# An antibody Fv against a gammaproteobacterial 2'-phosphotransferase

Target, 2'-phosphotransferase from Gammaproteobacteria: MDQSDRKISKFLSYVLRHQPESIGLTLDSEGWADIGTLIKCAAKYGKRLNRVIIENIVESNDKKRFSISADQKHIRQITEFG

Starting Fv, numbered sequentially along each chain: VH: EVQLLESGGGVVQPGGSLRLSCAASGFISISRGMNWVRQAPGRGLEWVSAIKGREGSTYYADSVKGRFTISRDNSKNTLYLQMNSLRAEDTAVYYCAKSLQIEYPGGHYPIIKYWGQGTLVTVSS VL: DIVMTQSPLSLPVTPGEPASISCRSSQSLVKPKGTNVLDWYLQKPGQSPQLLIYLSSYRDSGVPDRFSGSGSGTDFTLKISRVEAEDVGVYYCMQTYQDPYTFGQGTRLEIK

This is the structural model for those sequences.
């Protein structure tokens, strides 16, 4: 189970930090992606995500690599730890 | 799709013990912020206990400190509340609830978003 | 401990009319940078509590926009612009500003 979470975490880090366009995703100027759009884009590239999976990845990450926005609609990679 | 299911409630005499369980399903993990909240019959909500972070720091309301212990078993995806030295005033429906951390200016904040259906604990002579 | 005081405790409302519920905390719930750590819950008859509003003014997903929250510091308000029959239940404010987390006494909203 942790191995599956690690694969999803690596995928999210790659997309949100390096190559959002690799799945057709656009980030805003502060690095936020719409979670609904992220799920749709990921599905086209064979990654089955849902909101609960994403929430769990954000919650389970020891180093807080990801954040969910206050409106609960957006996710980003935290590029600075702290 | 997220489901939290409490169990282990029942009738017990004062001074007795019970262990409540909360099984999580629907891809939900209990490895972070989890809470117990209780509600005495006809009364309001009272927060009882939380386990926070991966390190599992534990927190308790004063009314239960020293008598209740919150814990979790990640391999079973299950949260527990061990209740000892039970008193009549502990009679309540006990809810398991999961926090979600969200980012707002100045930090990250818990919101208690997912709730179970509750399990009834009755402490009576 | 932070004491949360709600008013009114009982709120009979005619369907279609507005409702307003007040919550006052015994100390400021404002974190640095201005965040107000105050949430609102609804417990419908026979159901578990459900999150409505968090951080004073954000609606949780699926919550109708007739619900709104406002306030800062120690004084907070939940408003329902047009009460519907499904809004019946007990409303609680709650702080997670500091341990122990505490709830208000609840406001019972009823259709009259």
């Amino acid at each position: 189970m942790d191995q599956s979470d690690r694969k999803i975490s690596k995928f999210l880090s790659y997309v949100l930090r390096h190559q959002p366009e690799s799945i057709g995703l656009t980030l805003d100027s502060e690095g936020w992606a719409d979670i609904g759009t992220l799920i749709k884009c990921a599905a086209k590239y064979g990654k089955r995500l849902n909101r609960v999976i994403i929430e769990n990845i954000v919650e389970s990450n020891d180093k807080k690599r990801f954040s969910i926005s206050a409106d609960q609609k957006h996710i980003r990679q935290i590029t600075e730890f702290g | 799709e997220v489901q939290l299911l409490e169990s282990g409630g029942g009738v017990v005499q004062p001074g007795g013990s019970l262990r409540l369980s909360c099984a999580a399903s629907g891809f939900i993990s209990i490895s972070r912020g989890m809470n117990w909240v209780r509600q005495a019959p006809g009364r309001g909500l009272e927060w009882v206990s939380a386990i926070k972070g991966r390190e599992g720091s534990t927190y308790y309301a004063d009314s239960v400190k020293g008598r209740f212990t919150i814990s979790r078993d990640n391999s079973k995806n299950t949260l527990y509340l061990q209740m000892n030295s039970l008193r009549a005033e502990d009679t309540a429906v006990y809810y398991c609830a999961k926090s979600l951390q969200i980012e707002y200016p100045g930090g990250h904040y818990p919101i208690i978003k997912y709730w179970g259906q509750g399990t009834l604990v009755t402490v009576s002579s | 401990d932070i004491v949360m005081t709600q008013s009114p405790l009982s709120l009979p409302v005619t369907p279609g009319e507005p409702a307003s519920i007040s919550c006052r905390s015994s100390q400021s719930l404002v974190k640095p940078k201005g965040t107000n750590v105050l949430d609102w819950y609804l417990q419908k008859p026979g159901q578990s509590p459900q999150l409505l509003i968090y951080l004073s003014s954000y609606r949780d997903s699926g919550v109708p926009d007739r619900f709104s929250g406002s306030g800062s510091g120690t004084d907070f308000t939940l408003k329902i612009s047009r009460v519907e029959a499904e809004d019946v239940g007990v409303y609680y404010c709650m702080q997670t500003y500091q341990d122990p987390y505490t709830f208000g006494q609840g406001t019972r909203l009823e259709i009259k």

The structures and binding changes described here are all predictions of a computational model, not experimental observations.

## Step 1: VH Arg54 to Phe

Swapping VH Arg54 to Phe in CDR-H2 was predicted to improve binding. The arginine had formed a salt bridge with Asp62 in a target loop. Phenylalanine gave that up and lay along target Ser60, Asn61 and Asp62, while VH Arg32 exchanged its packing against target Ser60 for contact with the similarly charged Lys64. The salt bridge was apparently dispensable, perhaps because an exposed ion pair gains little over leaving both charges in water. This variant became the parent, the design on which further swaps were made.

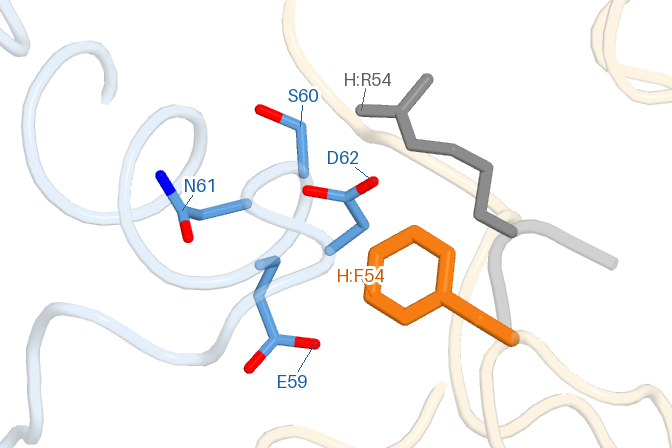
VH Arg54 to Phe beside target Glu59, Ser60, Asn61 and Asp62, with the old side chain in gray, the new one in orange and the target residues in blue. Throughout, dashed lines are the polar contacts of just the one model drawn; some don't hold up in repeat predictions, and the text doesn't count them.

## Step 2: VH Ser31 to Asn, VH Arg32 to Lys and VL Leu55 to Glu

Together, VH Ser31 to Asn, VH Arg32 to Lys and VL Leu55 to Glu ranked far lower than the parent. In CDR-H1, Ser31 had hydrogen-bonded to the backbone of target Glu59, and Arg32 had bonded to the backbone of target Asn61 while resting against Glu59 and Lys64. VL Leu55 had only grazed target Ala70. Lysine keeps arginine's charge but lacks its broad hydrogen-bonding head, which may have mattered. However, the model could not place the variant reliably, and no one swap could be blamed.

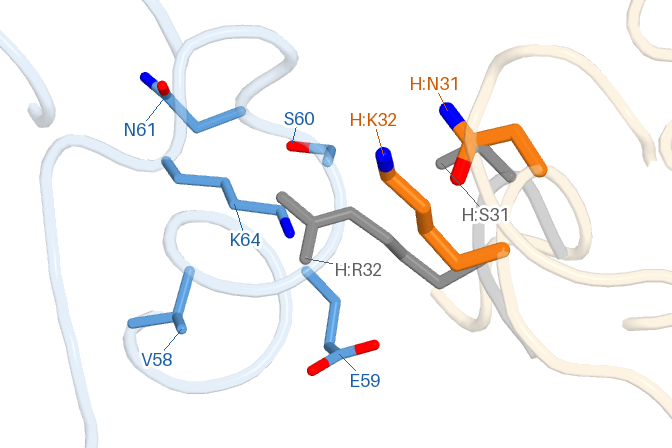
VH Arg32 to Lys and VH Ser31 to Asn, overlaid on the parent's pose, near target Val58, Glu59, Ser60, Asn61 and Lys64.

## Step 3: VH Ile111 to Thr

VH Ile111 to Thr, in CDR-H3, was predicted to impair binding severely. Isoleucine had packed against target Gln72, and the threonine variant had no dependable bound structure. That modest contact hardly explained so large a drop. Possibly the larger hydrophobic side chain also supported the shape of CDR-H3.

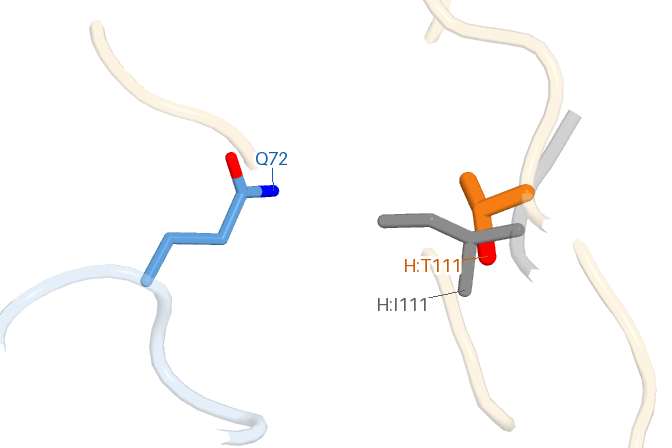
VH Ile111 to Thr next to target Gln72.

## Step 4: VH His108 to Leu

With VH His108 to Leu, the design scored about level with the parent. The CDR-H3 histidine had hydrogen-bonded to Ser67 on a target strand, whereas leucine, with no polar group in its side chain, merely brushed target Lys64. The hydrogen bond therefore seemed to add little in this setting. The parent kept its histidine.

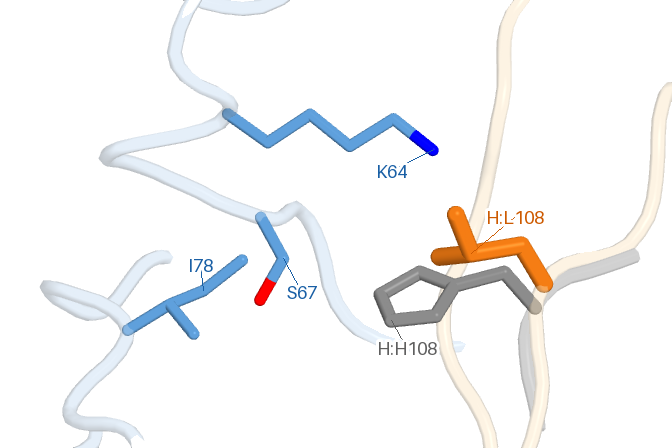
VH His108 to Leu near target Lys64, Ser67 and Ile78.

## Step 5: VH Ile102 to Trp

The VH Ile102 to Trp variant scored far below the parent. Isoleucine had sat against target Ala70, directly beside VH Glu103, which paired with the target backbone. No trustworthy complex emerged with tryptophan. Its rigid double ring was probably too bulky for a place where CDR-H3 ran so close to the target.

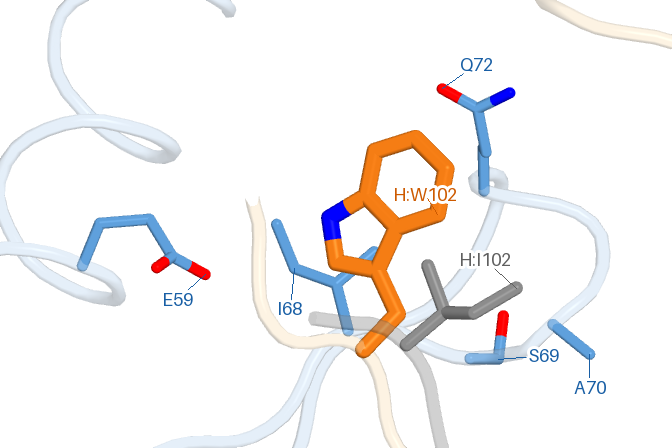
VH Ile102 to Trp among target Glu59, Ile68, Ser69, Ala70 and Gln72.

## Step 6: VH Phe27 to Val, VH Ile111 to Val and VL Tyr54 to Lys

Combining VH Phe27 to Val, VH Ile111 to Val and VL Tyr54 to Lys put the design far lower in the ranking. VH Phe27 had covered Val52 on the target helix, and VH Ile111 had met target Gln72. VL Tyr54, a framework residue, had packed against target Ala70 and Gln72 and hydrogen-bonded to both. The valines reduced hydrophobic surface and lysine replaced a ring with a flexible, charged chain. Any of these could have contributed, and the binding mode was too uncertain to say which.

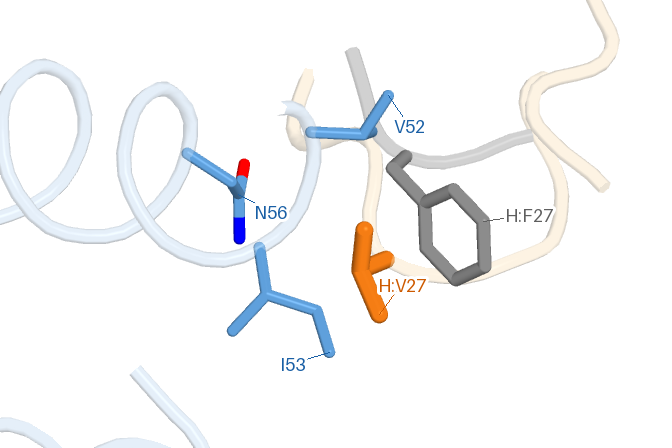
VH Phe27 to Val facing target Val52, Ile53 and Asn56.

## Step 7: VL Tyr54 to Phe

On its own, VL Tyr54 to Phe was predicted to impair binding sharply. Phenylalanine retains the ring and lacks only the hydroxyl, so it could not reproduce tyrosine's side-chain hydrogen bonds to target Gln72 and the Ala70 backbone. The model found no convincing pose for it. This suggested that the hydroxyl helped fix the Fv on this target loop, and that a ring alone was insufficient.

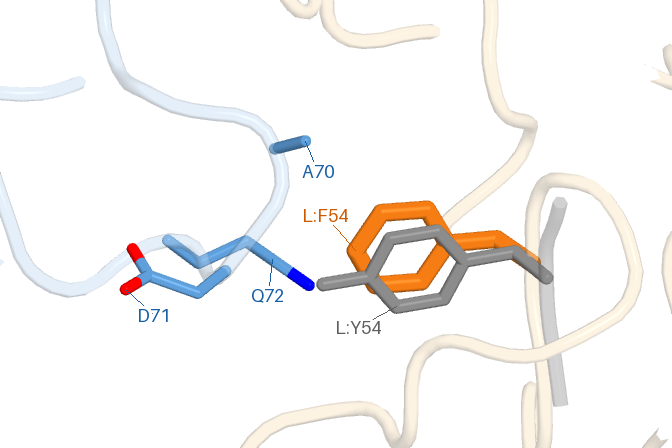
VL Tyr54 to Phe beside target Ala70, Asp71 and Gln72.

## Step 8: VH Ser29 to Gly, VH Glu103 to Asp and VL Tyr54 to Phe

A variant with VH Ser29 to Gly, VH Glu103 to Asp and VL Tyr54 to Phe ranked far lower than the parent. VH Ser29 had made only glancing contact with target Asn56, Glu59 and Ser60. VH Glu103 had been deeply engaged, packing against target Trp32 and Ser67, hydrogen-bonding to Ser67, pairing its backbone with Ile68 and Ala70, and forming a salt bridge with Arg76. The variant's placement was unreliable. Since the VL swap had caused a large drop alone, the result said little about the VH swaps.

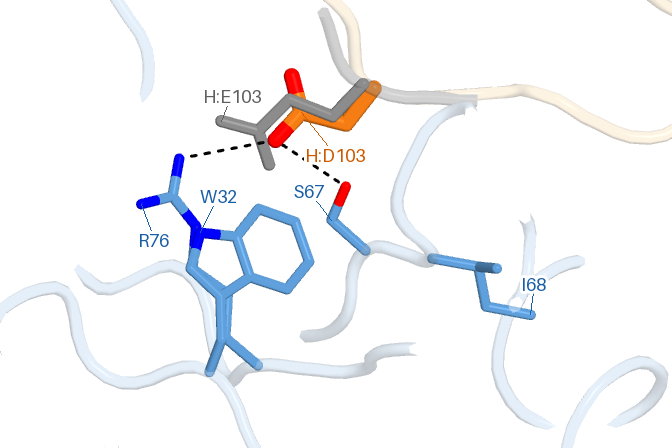
VH Glu103 to Asp with target Trp32, Ser67, Ile68 and Arg76.

## Step 9: VH Arg32 to Leu

Changing VH Arg32 to Leu scored below the parent. Leucine removed a positive charge from the vicinity of target Lys64, but its side chain could neither bond to the target Asn61 backbone nor match arginine's reach across Glu59 and Lys64. Arginine's contacts plausibly outweighed the repulsion, although the variant gave no reliable structure to check this against.

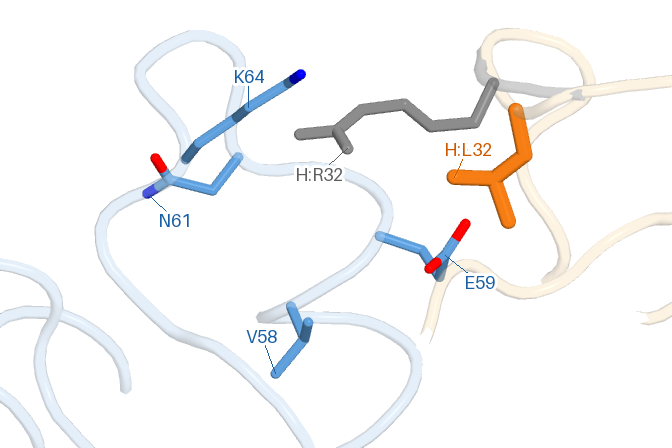
VH Arg32 to Leu, superimposed on the parent's pose, near target Val58, Glu59, Asn61 and Lys64.

## Step 10: VH Tyr104 to Leu, VH Tyr114 to Met and VL Leu55 to Gly

Predicted binding was greatly impaired by the combination of VH Tyr104 to Leu, VH Tyr114 to Met and VL Leu55 to Gly. VH Tyr104 had leaned on target Ala70, which VL Leu55 just reached, and VH Tyr114 had hydrogen-bonded to Glu55 on the target helix. Methionine has no hydroxyl to offer that carboxylate, and glycine can loosen a loop. With the complex poorly defined and the swaps made together, the cause remained open.

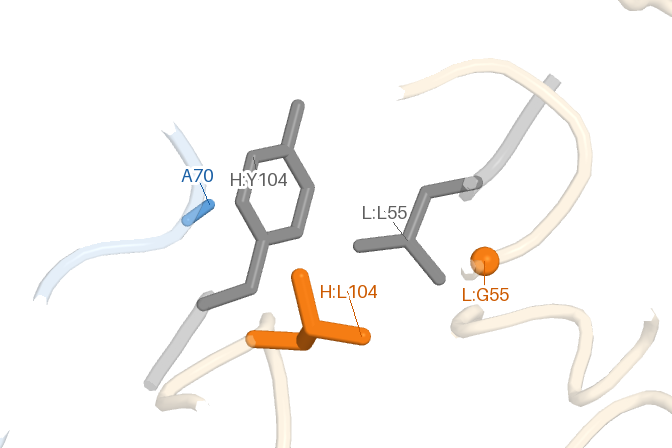
VH Tyr104 to Leu and VL Leu55 to Gly near target Ala70.

## Step 11: VH Ile102 to Val

VH Ile102 to Val ranked higher than the parent. Both residues packed against target Ala70, so the contacts did not account for the gain. Valine keeps the branched, hydrophobic character with one carbon fewer. Taken with the tryptophan result, this pointed to a tight space suited to a compact side chain. The valine was carried forward alongside VH Phe54.

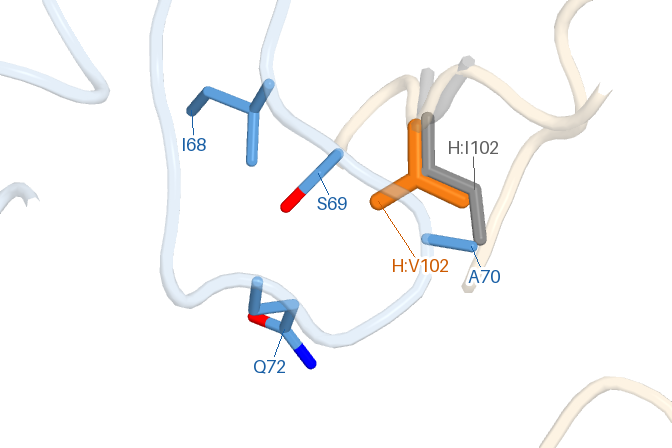
VH Ile102 to Val among target Ile68, Ser69, Ala70 and Gln72.

## Step 12: VH Ser31 to Gly, VH Phe54 to Ser and VH Tyr104 to Ala

The design carrying VH Ser31 to Gly, VH Phe54 to Ser and VH Tyr104 to Ala scored far above the parent. Each swap shrank a side chain. VH Gly31 skimmed target Glu59, as the serine had, VH Ser54 still met target Asp62, and VH Ala104 retained only a light touch on target Ala70.

Elsewhere, VH Ser29 and Lys98 gained hydrogen bonds to target Asn56. VH Arg32 formed a backbone-to-backbone bond with target Glu59 and lost its close charge encounter with Lys64. In exchange, VH Gln101 and Glu103 stopped packing against target Glu59 and Ser67, respectively. Less bulk may have let the loops settle better against the helix, though no individual swap could be credited. All three passed into the new parent.

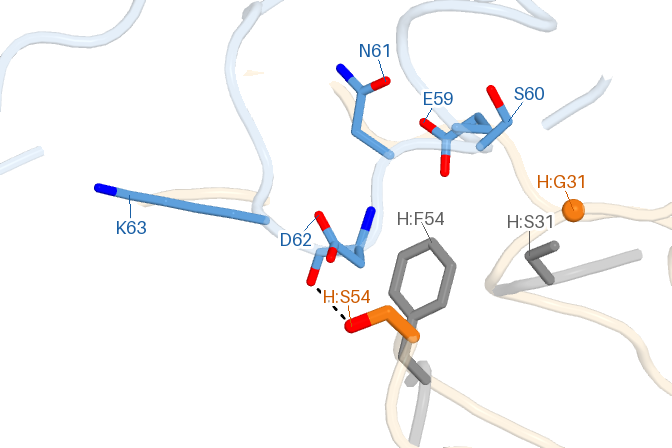
VH Phe54 to Ser and VH Ser31 to Gly along target Glu59, Ser60, Asn61, Asp62 and Lys63.

## Step 13: VH Phe27 to Leu, VH Ser54 to Thr and VH Glu103 to Asp

Made together, VH Phe27 to Leu, VH Ser54 to Thr and VH Glu103 to Asp were predicted to impair binding. VH Leu27 kept the contacts with target Ile53 and Asn56 but no longer covered Val52. VH Thr54 met target Asp62 much as serine had. The shorter VH Asp103 preserved the Trp32 contact, backbone pairing and Arg76 salt bridge on the target, but lost the hydrogen bond to Ser67. Reduced reach at VH 27 or 103 was a reasonable explanation, though neither was tested alone.

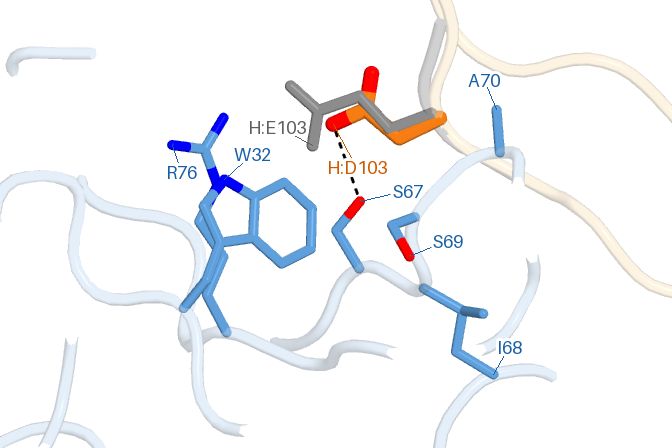
VH Glu103 to Asp with target Trp32, Ser67, Ile68, Ser69, Ala70 and Arg76.

## Step 14: VL Tyr58 to Ile

VL Tyr58 to Ile, in CDR-L2, ranked lower than the parent. The tyrosine had spanned target Ala70 and Asp71, while isoleucine reached only Ala70. VH Ile111 picked up contact with target Gln72, but VH Phe27 lost its backbone bond to target Asn56. A broad ring seemed to cover this loop better than a shorter aliphatic group.

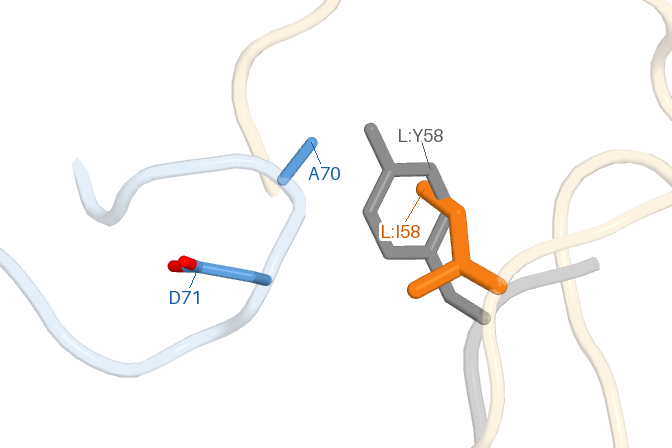
VL Tyr58 to Ile against target Ala70 and Asp71.

## Step 15: VH His108 to Lys

The swap of VH His108 to Lys scored below the parent. Histidine had packed against target Lys64 and hydrogen-bonded to Ser67. Lysine instead lay against Ser67 and bonded to the target Phe66 backbone. VH Ile111 gained contact with target Gln72, but VH Arg32 lost its backbone bond to target Glu59 and VH Ser54 left target Asp62. Because neutral leucine had been tolerated in an earlier parent, the likelier cause was this shift or the added charge near target Lys64, rather than the missing Ser67 bond.

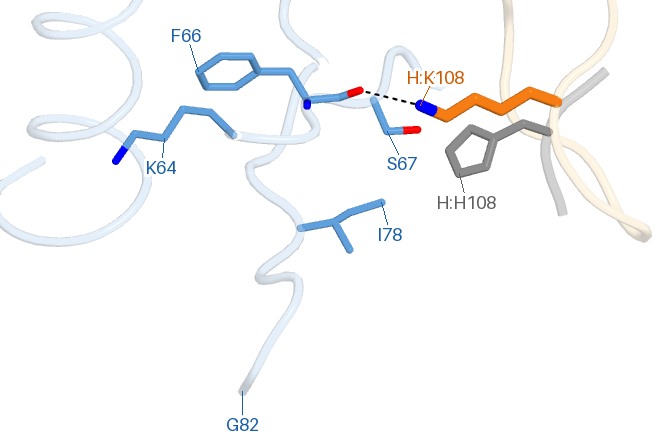
VH His108 to Lys near target Lys64, Phe66, Ser67, Ile78 and Gly82.

## Step 16: VH Leu100 to Ile

VH Leu100 to Ile was predicted to impair binding. Both isomers packed against target Glu55, and the differences lay elsewhere. VH Arg32 lost its backbone bond to target Glu59 and its contact with Lys64, and VH Ser54 lost target Asp62. New contacts of VH Arg32, Gly33 and Glu103 with target Ser60, Glu59 and Ser67, respectively, did not appear to compensate. Isoleucine branches nearer the backbone, which may have nudged the neighboring loops.

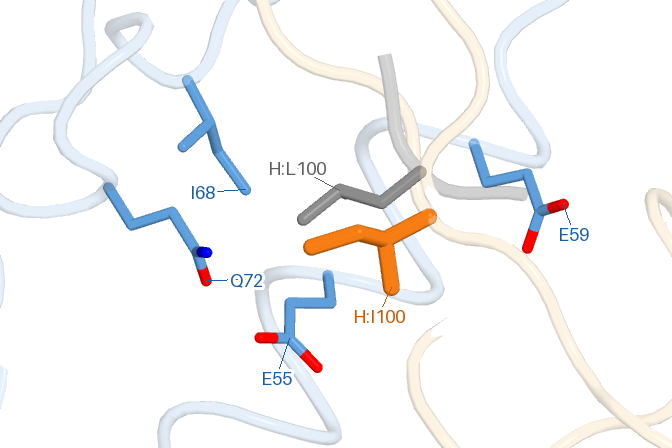
VH Leu100 to Ile among target Glu55, Glu59, Ile68 and Gln72.

## Step 17: VL Tyr58 to Pro

With VL Tyr58 to Pro, the design ranked far lower than the parent. Proline lost target Asp71 and scarcely reached Ala70, although VH Gln101 regained packing against target Glu59. Across tyrosine, isoleucine and proline, the ranking fell as coverage of this loop shrank. Proline's constrained backbone may also have disturbed CDR-L2.

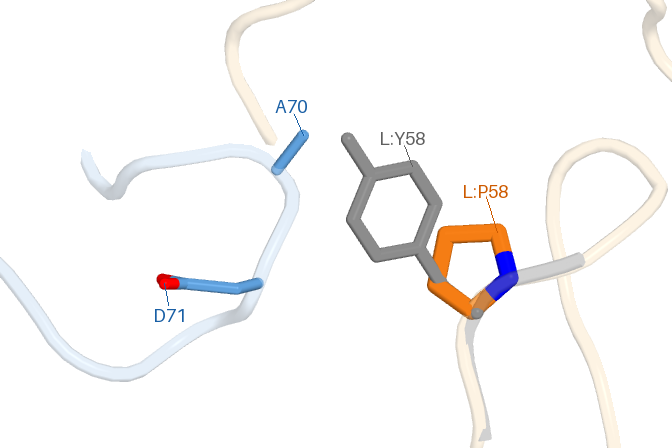
VL Tyr58 to Pro beside target Ala70 and Asp71.

## The resulting design

The best design came from step 12 and ranked far higher than the starting Fv, with a confidently modelled interface. Its net changes were VH Ser31 to Gly, Arg54 to Ser, Ile102 to Val and Tyr104 to Ala, with VL unchanged.

Final sequence: VH: EVQLLESGGGVVQPGGSLRLSCAASGFISIGRGMNWVRQAPGRGLEWVSAIKGSEGSTYYADSVKGRFTISRDNSKNTLYLQMNSLRAEDTAVYYCAKSLQVEAPGGHYPIIKYWGQGTLVTVSS VL: DIVMTQSPLSLPVTPGEPASISCRSSQSLVKPKGTNVLDWYLQKPGQSPQLLIYLSSYRDSGVPDRFSGSGSGTDFTLKISRVEAEDVGVYYCMQTYQDPYTFGQGTRLEIK

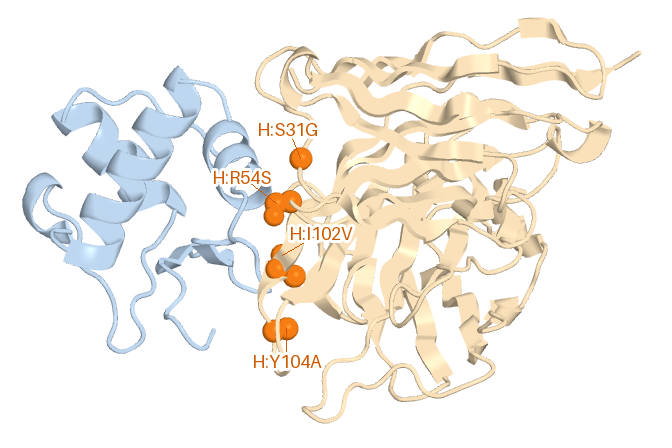
The whole final complex, with the target in pale blue, the Fv in pale orange and the side chains that differ from the start as orange spheres.

## What the predictions favor against this target

On the target's Ala70 to Gln72 loop, the predictions favored tyrosines: VL Tyr54 for its hydroxyl and VL Tyr58 for its broad ring. VL Asp60 added a hydrogen bond to target Gln72. In CDR-H3, they favored a compact hydrophobic residue at VH 102, leucine at VH 100 and isoleucine at VH 111. VH Glu103 tied the loop to the target's Ser67, Ile68, Ala70 and Arg76, although its need for glutamate was never isolated.

On the target helix, the best model placed VH Phe27 over Val52 and Ile53, VH Ser29 and Lys98 at Asn56, VH Lys113 and Tyr114 at Glu55, and VH Arg32 and Gln101 at Glu59. Of these, only Arg32 was swapped alone, and it was preferred to leucine. Small residues at VH 31, 54 and 104 were favored as a set, and no salt bridge to target Asp62 was needed.

The predictions argued against bulk at VH 102, threonine at VH 111, lysine at VH 108, removal of the VL Tyr54 hydroxyl, and shorter side chains at VL 58.